# Fitting a nanobody to a helix and its adjoining loop

Where a helix runs out into a loop, a binder faces mixed chemistry. Greasy side chains lie beside polar ones and exposed backbone, and any polar group cut off from water needs a new partner. This site belongs to a stress-response A/B barrel domain-containing protein from Flavobacteriales.

Target sequence: MKKLTFLILLLTAVSNYAQKESIEAPLLHSVYFWLENPNSTTDQAAFEAAIQKLIITNPQGLRSYLGKPARTELREVVDNSYTYAYIMTFESREAEAAYQTDPTHLRFIDEAQHLWKKVVVYDAVPIMD

Starting nanobody: DVQLVESGGGLVQAGGSLRLSCAASGFTFDDYKMYWGRQAPGKGREWVSGILPRGSFKAYASSVKGRFTISRDNAKNTLYLQMNNLKPEDTALYYCARVVRGGAPNPDPDYWGQGTQVTVSS

In silico complex, binder last:
Amino acid sequence: MKKLTFLILLLTAVSNYAQKESIEAPLLHSVYFWLENPNSTTDQAAFEAAIQKLIITNPQGLRSYLGKPARTELREVVDNSYTYAYIMTFESREAEAAYQTDPTHLRFIDEAQHLWKKVVVYDAVPIMD
Amino acid sequence: DVQLVESGGGLVQAGGSLRLSCAASGFTFDDYKMYWGRQAPGKGREWVSGILPRGSFKAYASSVKGRFTISRDNAKNTLYLQMNNLKPEDTALYYCARVVRGGAPNPDPDYWGQGTQVTVSS
Repeated sequence: MKKLTFLILLLTAVSNYAQKESIEAPLLHSVYFWLENPNSTTDQAAFEAAIQKLIITNPQGLRSYLGKPARTELREVVDNSYTYAYIMTFESREAEAAYQTDPTHLRFIDEAQHLWKKVVVYDAVPIMD
Repeated sequence: DVQLVESGGGLVQAGGSLRLSCAASGFTFDDYKMYWGRQAPGKGREWVSGILPRGSFKAYASSVKGRFTISRDNAKNTLYLQMNNLKPEDTALYYCARVVRGGAPNPDPDYWGQGTQVTVSS
């Protein structure tokens, strides 16, 4: 009785702790933008407005993060050359494919594509559940 | 049945403040992205502010950034918009909206409320 109850509580605690410590994402869509004019406050405001509207209104994205280079201590593997980091999670590859043609994504491209000179995308799935 | 009921609108002088509420029912509120939109007379709908399900990310149209604050209380199934330093151009019907989940092709929300009127006099 007490051992089973303790084991159940321990398993629940471990599960909750793992949920807090790891990113749960069936598909992690990581995008890095290089703006044409990265120091233009006008272009920054336009890009941020467009991508924030995309994040909120898009029906496929589950969780999102929008950031800029943190400028941690410079090391050989640290790339601070991008202007924005944009992370979005999807429930499946099918959801990501739907995202690419979704009117909210097409609107974002139409409104903001002229603001950047380069985009790099890294799509990943978990190696472990 | 999904319901979104806005309240808190009214007549206010320029520079004043209002707090809008949107009471949600008929769905799991904390699973959905939510936003406020507005429609001024003779104009199309304008997106105003949005918030992710847990409230961890908030976004604002440039015309209201710094003056409006969106929030949600998931325990009360309620969305809020605190509007400060109101201007005559903020006059509109304000509505809350729920974003459809799961890849719908339509960029509009899958449901919105009837709205609450905000009128800002000069």

Numbering is sequential along each chain, with no antibody scheme. The site centres on the target's helical Gln52, Ile55 and Ile56 and the loop from Asn58 to Gly61.

All structures here, and all verdicts on binding, are computed rather than measured. Each mutant is compared with the parent sequence, the best design up to that point.

## Lys33Pro and Gly102Ala

In the binder's CDR1, Lys33 hydrogen-bonds to the backbone of target Ile55, Asn58 and Gly61 and rests against Ile56. Gly102, in CDR3, shares a backbone hydrogen bond with target Pro59.

The double mutant gives a predicted loss, and its position on the target is uncertain. Proline cannot donate lysine's hydrogen bonds, a plausible cause, though either mutation could contribute.

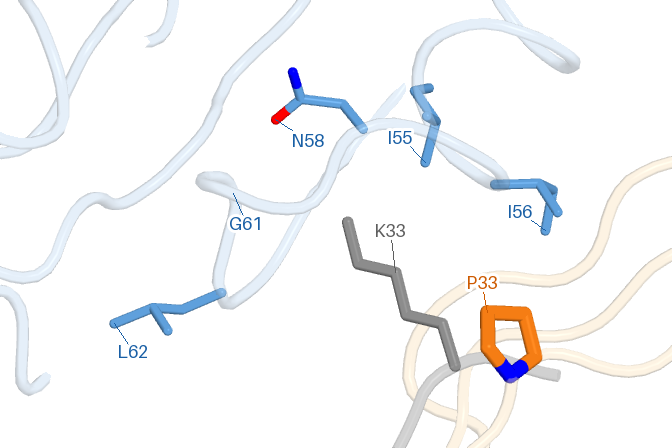
Lys33Pro, with the old side chain gray, the new one orange, and target Ile55, Ile56, Asn58, Gly61 and Leu62 blue. Here and below, any dashes link polar atoms that lie close in one sampled model; a bond that most other predictions lack is treated as absent in the text.

## Lys33Ile

The same lysine, with its bonds to the target backbone, now changes alone. Computed binding goes down sharply, and no reliable complex emerges. Isoleucine is hydrophobic but has no amino group, which probably leaves the target's carbonyls without a partner.

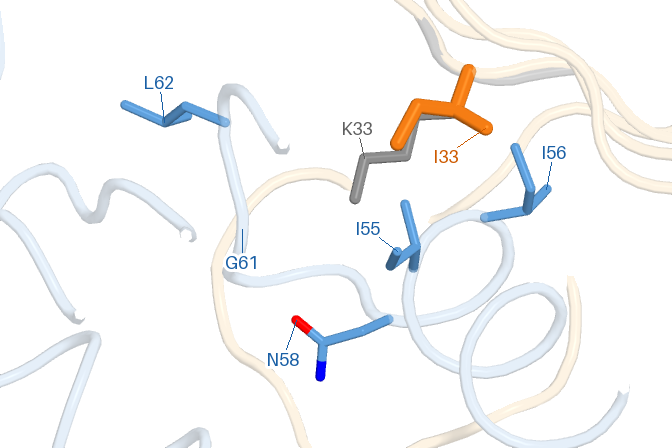
Lys33Ile laid onto the parent's pose, near target Ile55, Ile56, Asn58 and Gly61.

## Phe57Leu

Phe57, in CDR2, lies against target Gln52, Ile55 and Ile56. Leucine here brings a large predicted gain and enters the parent sequence.

It touches the same residues, so the smaller, nonaromatic side chain may simply fit the helix better. Elsewhere, framework Trp47 loses contact with target Ile56, and binder Arg54 is no longer close to target Arg63, possibly easing charge repulsion.

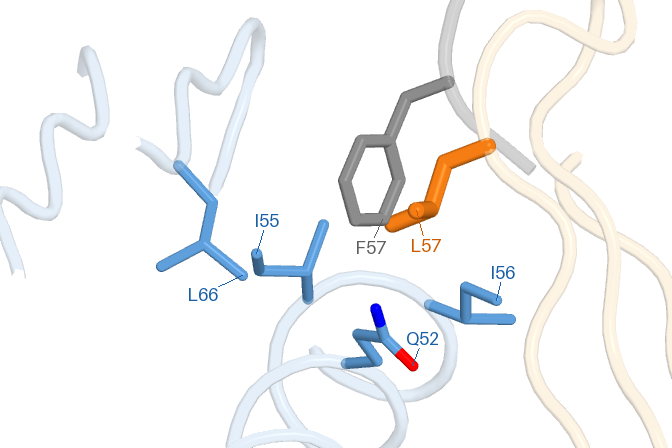
Phe57Leu with target Gln52, Ile55, Ile56 and Leu66.

## Leu52Ile and Pro107Glu

CDR2's Leu52 sits against target Ile55 and Ile56, while CDR3's Pro107 meets target Pro59. Together, the mutations are predicted to weaken binding greatly.

With no dependable structure, the cause is open. Isoleucine's branch near the backbone may fit poorly, or glutamate may put a charge against a nonpolar ring.

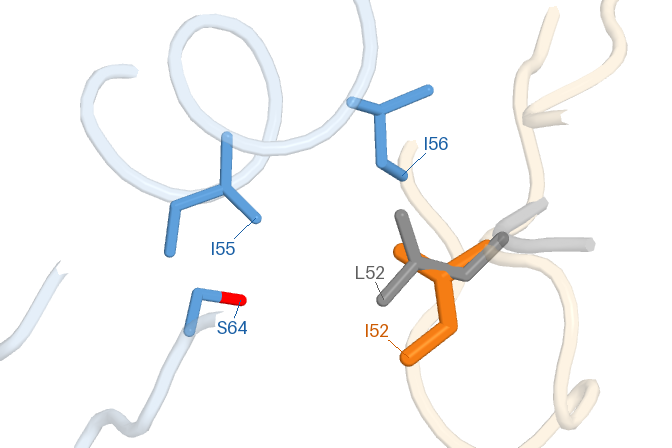
Leu52Ile with target Ile55, Ile56 and Ser64.

## Ala59Ser and Pro105Ala

Ala59 in CDR2 touches target Gln52, and Pro105 in CDR3 touches target Ala98 on another helix. The result is a large predicted loss.

Ser59 keeps its contact, but Ala105 has no lasting partner. Losing proline's packing and stiffness could be responsible, as could the added hydroxyl.

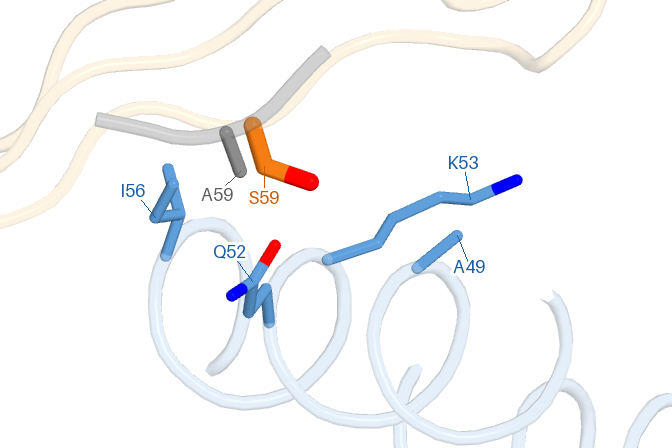
Ala59Ser with target Ala49, Gln52, Lys53 and Ile56.

## Gly102Thr and Gly103Thr

In CDR3, Gly102 bonds to the backbone of target Pro59, while Gly103 only grazes target Gln60, Glu91, Glu94, Ala95 and Ala98. With threonine at both positions, computed binding goes up, and both mutations are kept.

Thr102 retains the bond and also packs against Pro59. Thr103 settles onto Glu91 and Ala95, and binder Ala104 gains a backbone hydrogen bond to target Gln60. The pair probably fills empty space and restrains a flexible loop.

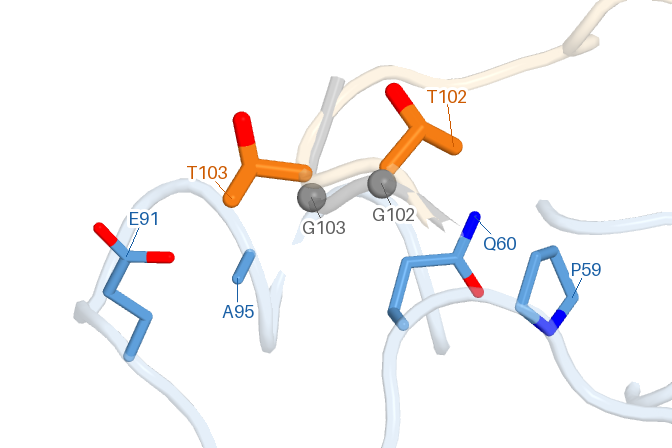
Gly102Thr and Gly103Thr with target Pro59, Gln60, Glu91 and Ala95.

## Leu57Val

Binder Leu57, covering target Gln52, Ile55 and Ile56, is shortened to valine. Predicted binding falls steeply, with no convincing placement on the target. If phenylalanine is too bulky here, valine may be too short or branched too near the backbone.

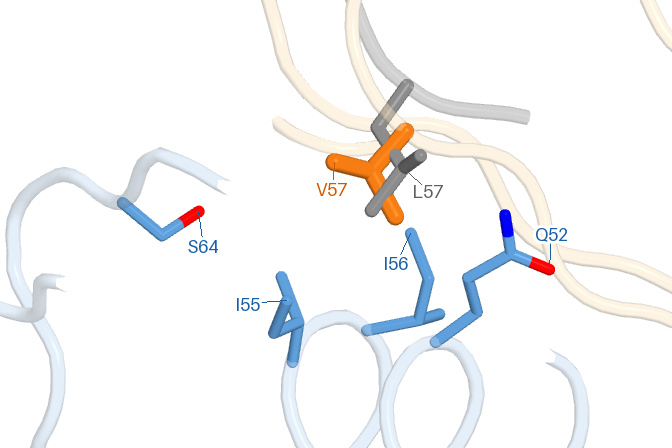
Leu57Val with target Gln52, Ile55, Ile56 and Ser64.

## Ala59Tyr and Asn106Met

Binder Ala59 abuts target Gln52, whereas Asn106 in CDR3 has no consistent contact. This mutant suffers a large predicted loss, and its binding mode is unresolved. Tyrosine may crowd the helix, although the methionine cannot be ruled out.

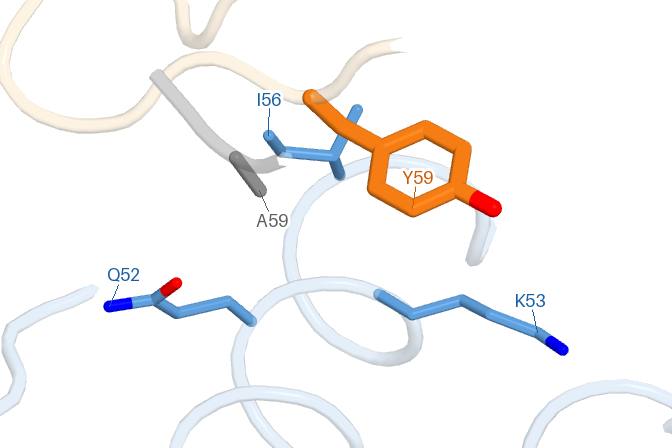
Ala59Tyr with target Gln52, Lys53 and Ile56.

## Ala104Tyr

CDR3's Ala104 bonds to target Gln60 through its own backbone. Tyrosine leaves computed binding essentially unchanged and is not adopted. The bond persists, as it needs no particular side chain, and the ring apparently adds nothing useful.

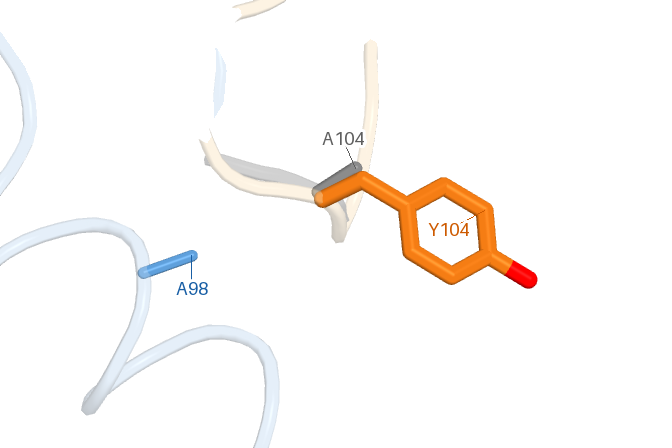
Ala104Tyr with target Ala98.

## Val100Phe and Thr103Met

Within CDR3, Val100 leans on target Pro59, and Thr103 on target Glu91 and Ala95. Enlarging both is predicted to weaken binding.

Met103 keeps the same partners, but Phe100 only brushes Pro59. A poorly accommodated ring is one possible explanation, though neither mutation is tested alone.

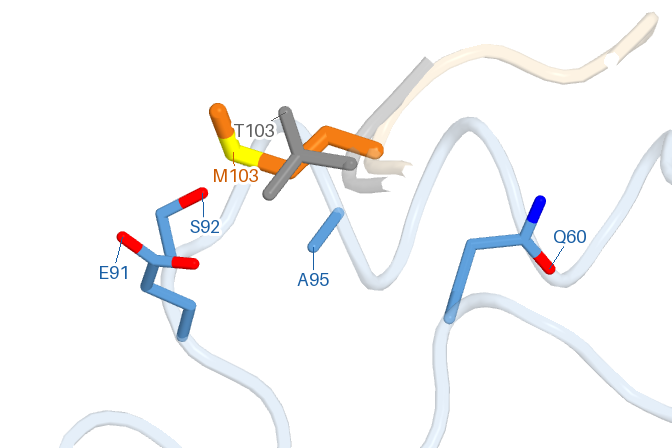
Thr103Met with target Gln60, Glu91, Ser92 and Ala95.

## Tyr32Ser and Arg101Pro

Tyr32 in CDR1 makes no stable contact, and Arg101 in CDR3 just skims target Pro59. The pair yields a predicted gain and joins the parent sequence.

Neither new residue touches the target any more closely, but packing on Pro59 passes from binder Val100 to Val99. The contacts do not clearly explain the gain. Proline may help to preshape the loop.

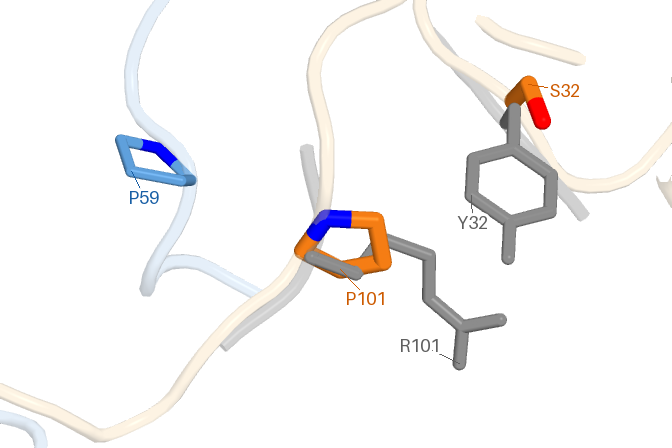
Tyr32Ser and Arg101Pro with target Pro59.

## Asp30Ser and Ala104Thr

CDR1's Asp30 has no regular partner, and binder Ala104 holds its backbone bond to target Gln60. Computed binding stays about level, so the parent sequence stands.

Ser30 remains unengaged, while Thr104 loses the bond and only grazes target Gln60 and Ala98. That bond may therefore be worth little.

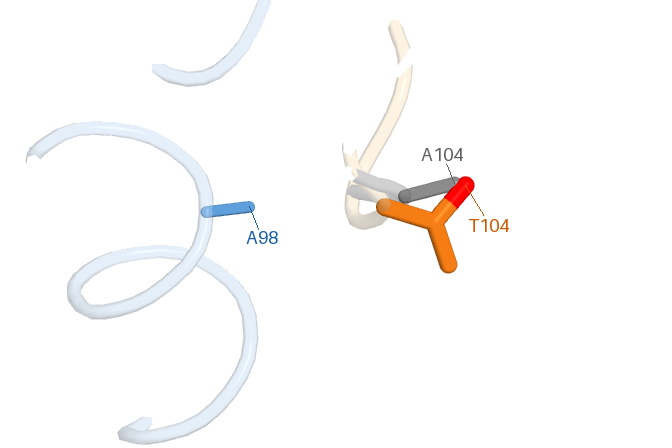
Ala104Thr with target Ala98.

## Val100Ile and Pro107Ala

Binder Val100 now scarcely reaches target Pro59, while binder Pro107 rests on it. The mutations make no appreciable difference to predicted binding and are not kept. Ile100 stays peripheral and Ala107 loses the contact, suggesting that this packing is dispensable.

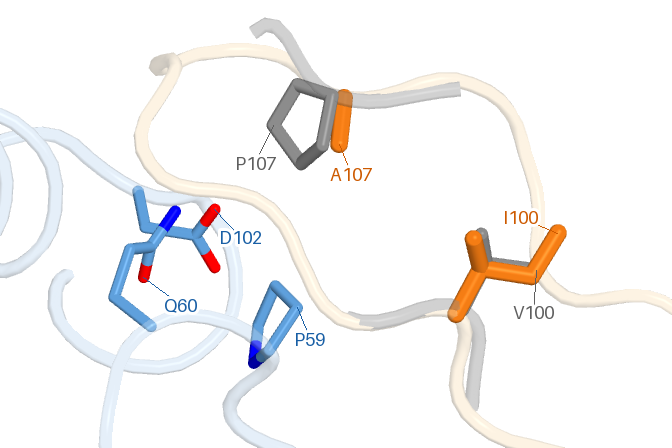
Val100Ile and Pro107Ala with target Pro59, Gln60 and Asp102.

## Lys33Met

Binder Lys33 still bonds to the backbone of target Ile55, Asn58 and Gly61. Methionine sends computed binding far down, leaving no well-defined complex. It resembles lysine in shape but lacks the charged tip, which points to the amino group as the important part.

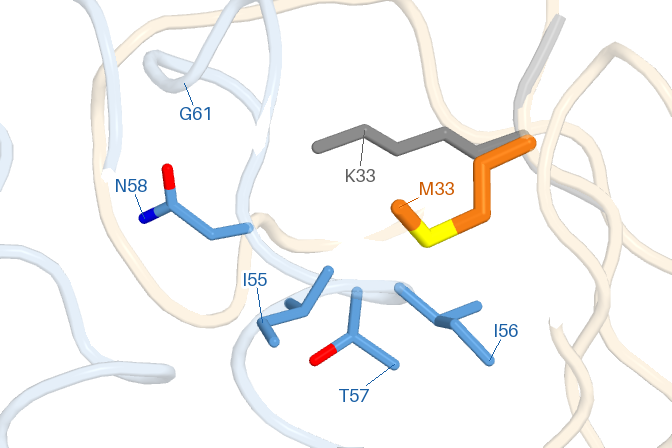
Lys33Met laid onto the parent's pose, near target Ile55, Ile56, Thr57, Asn58 and Gly61.

## Leu52Tyr and Pro105Met

Binder Leu52 contacts target Ile55 and Ile56, and binder Pro105 contacts target Ala98. Replacing both produces a large predicted loss, with no trustworthy arrangement to inspect. Tyrosine may be too large for the helix surface, or CDR3 may need its proline.

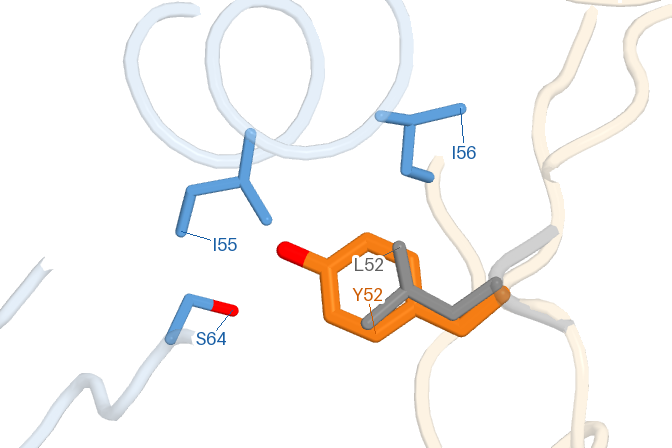
Leu52Tyr laid onto the parent's pose, near target Ile55, Ile56 and Ser64.

## Tyr32Ser, Phe57Leu, Arg101Pro, Gly102Thr and Gly103Thr together

The best design carries these five mutations. Its predicted binding is far stronger than that of the starting nanobody, and its interface is modelled with confidence.

Final sequence: DVQLVESGGGLVQAGGSLRLSCAASGFTFDDSKMYWGRQAPGKGREWVSGILPRGSLKAYASSVKGRFTISRDNAKNTLYLQMNNLKPEDTALYYCARVVPTTAPNPDPDYWGQGTQVTVSS

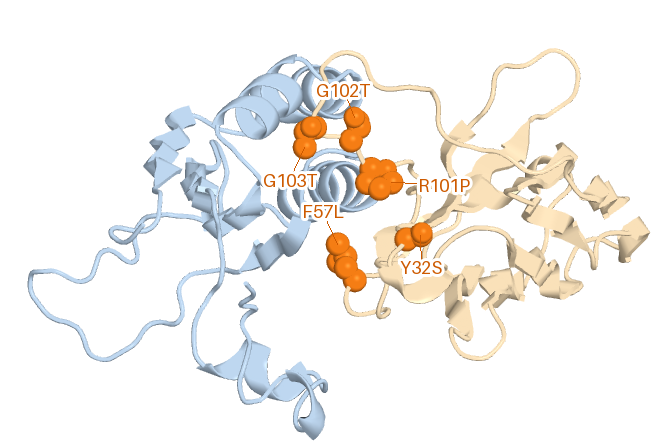
The final complex, with the target pale blue, the binder pale orange and the side chains that differ from the start as orange spheres.

## What this target wants

The predictions favor lysine at binder position 33, donating hydrogen bonds to the backbone where the target helix ends. Against target Ile55 and Ile56, they favor leucine at binder position 57 and probably at 52, although the latter changes only in double mutants. The same caution applies to keeping the binder's small Ala59 and its Pro105.

In CDR3, the favored design packs Thr102 against target Pro59 and Thr103 against target Glu91 and Ala95. These threonines are supported only as a pair, as are binder Ser32 and Pro101. Binder position 104 is tolerant, and positions 30, 100 and 107 accept the modest changes tried.

The predictions argue against nonpolar replacements for Lys33 and against phenylalanine or valine at 57. More tentatively, they disfavor aromatic bulk at 52, 59 and 100. Along this helix, a hydrophobic side chain seems to help most when its length and branching also fit.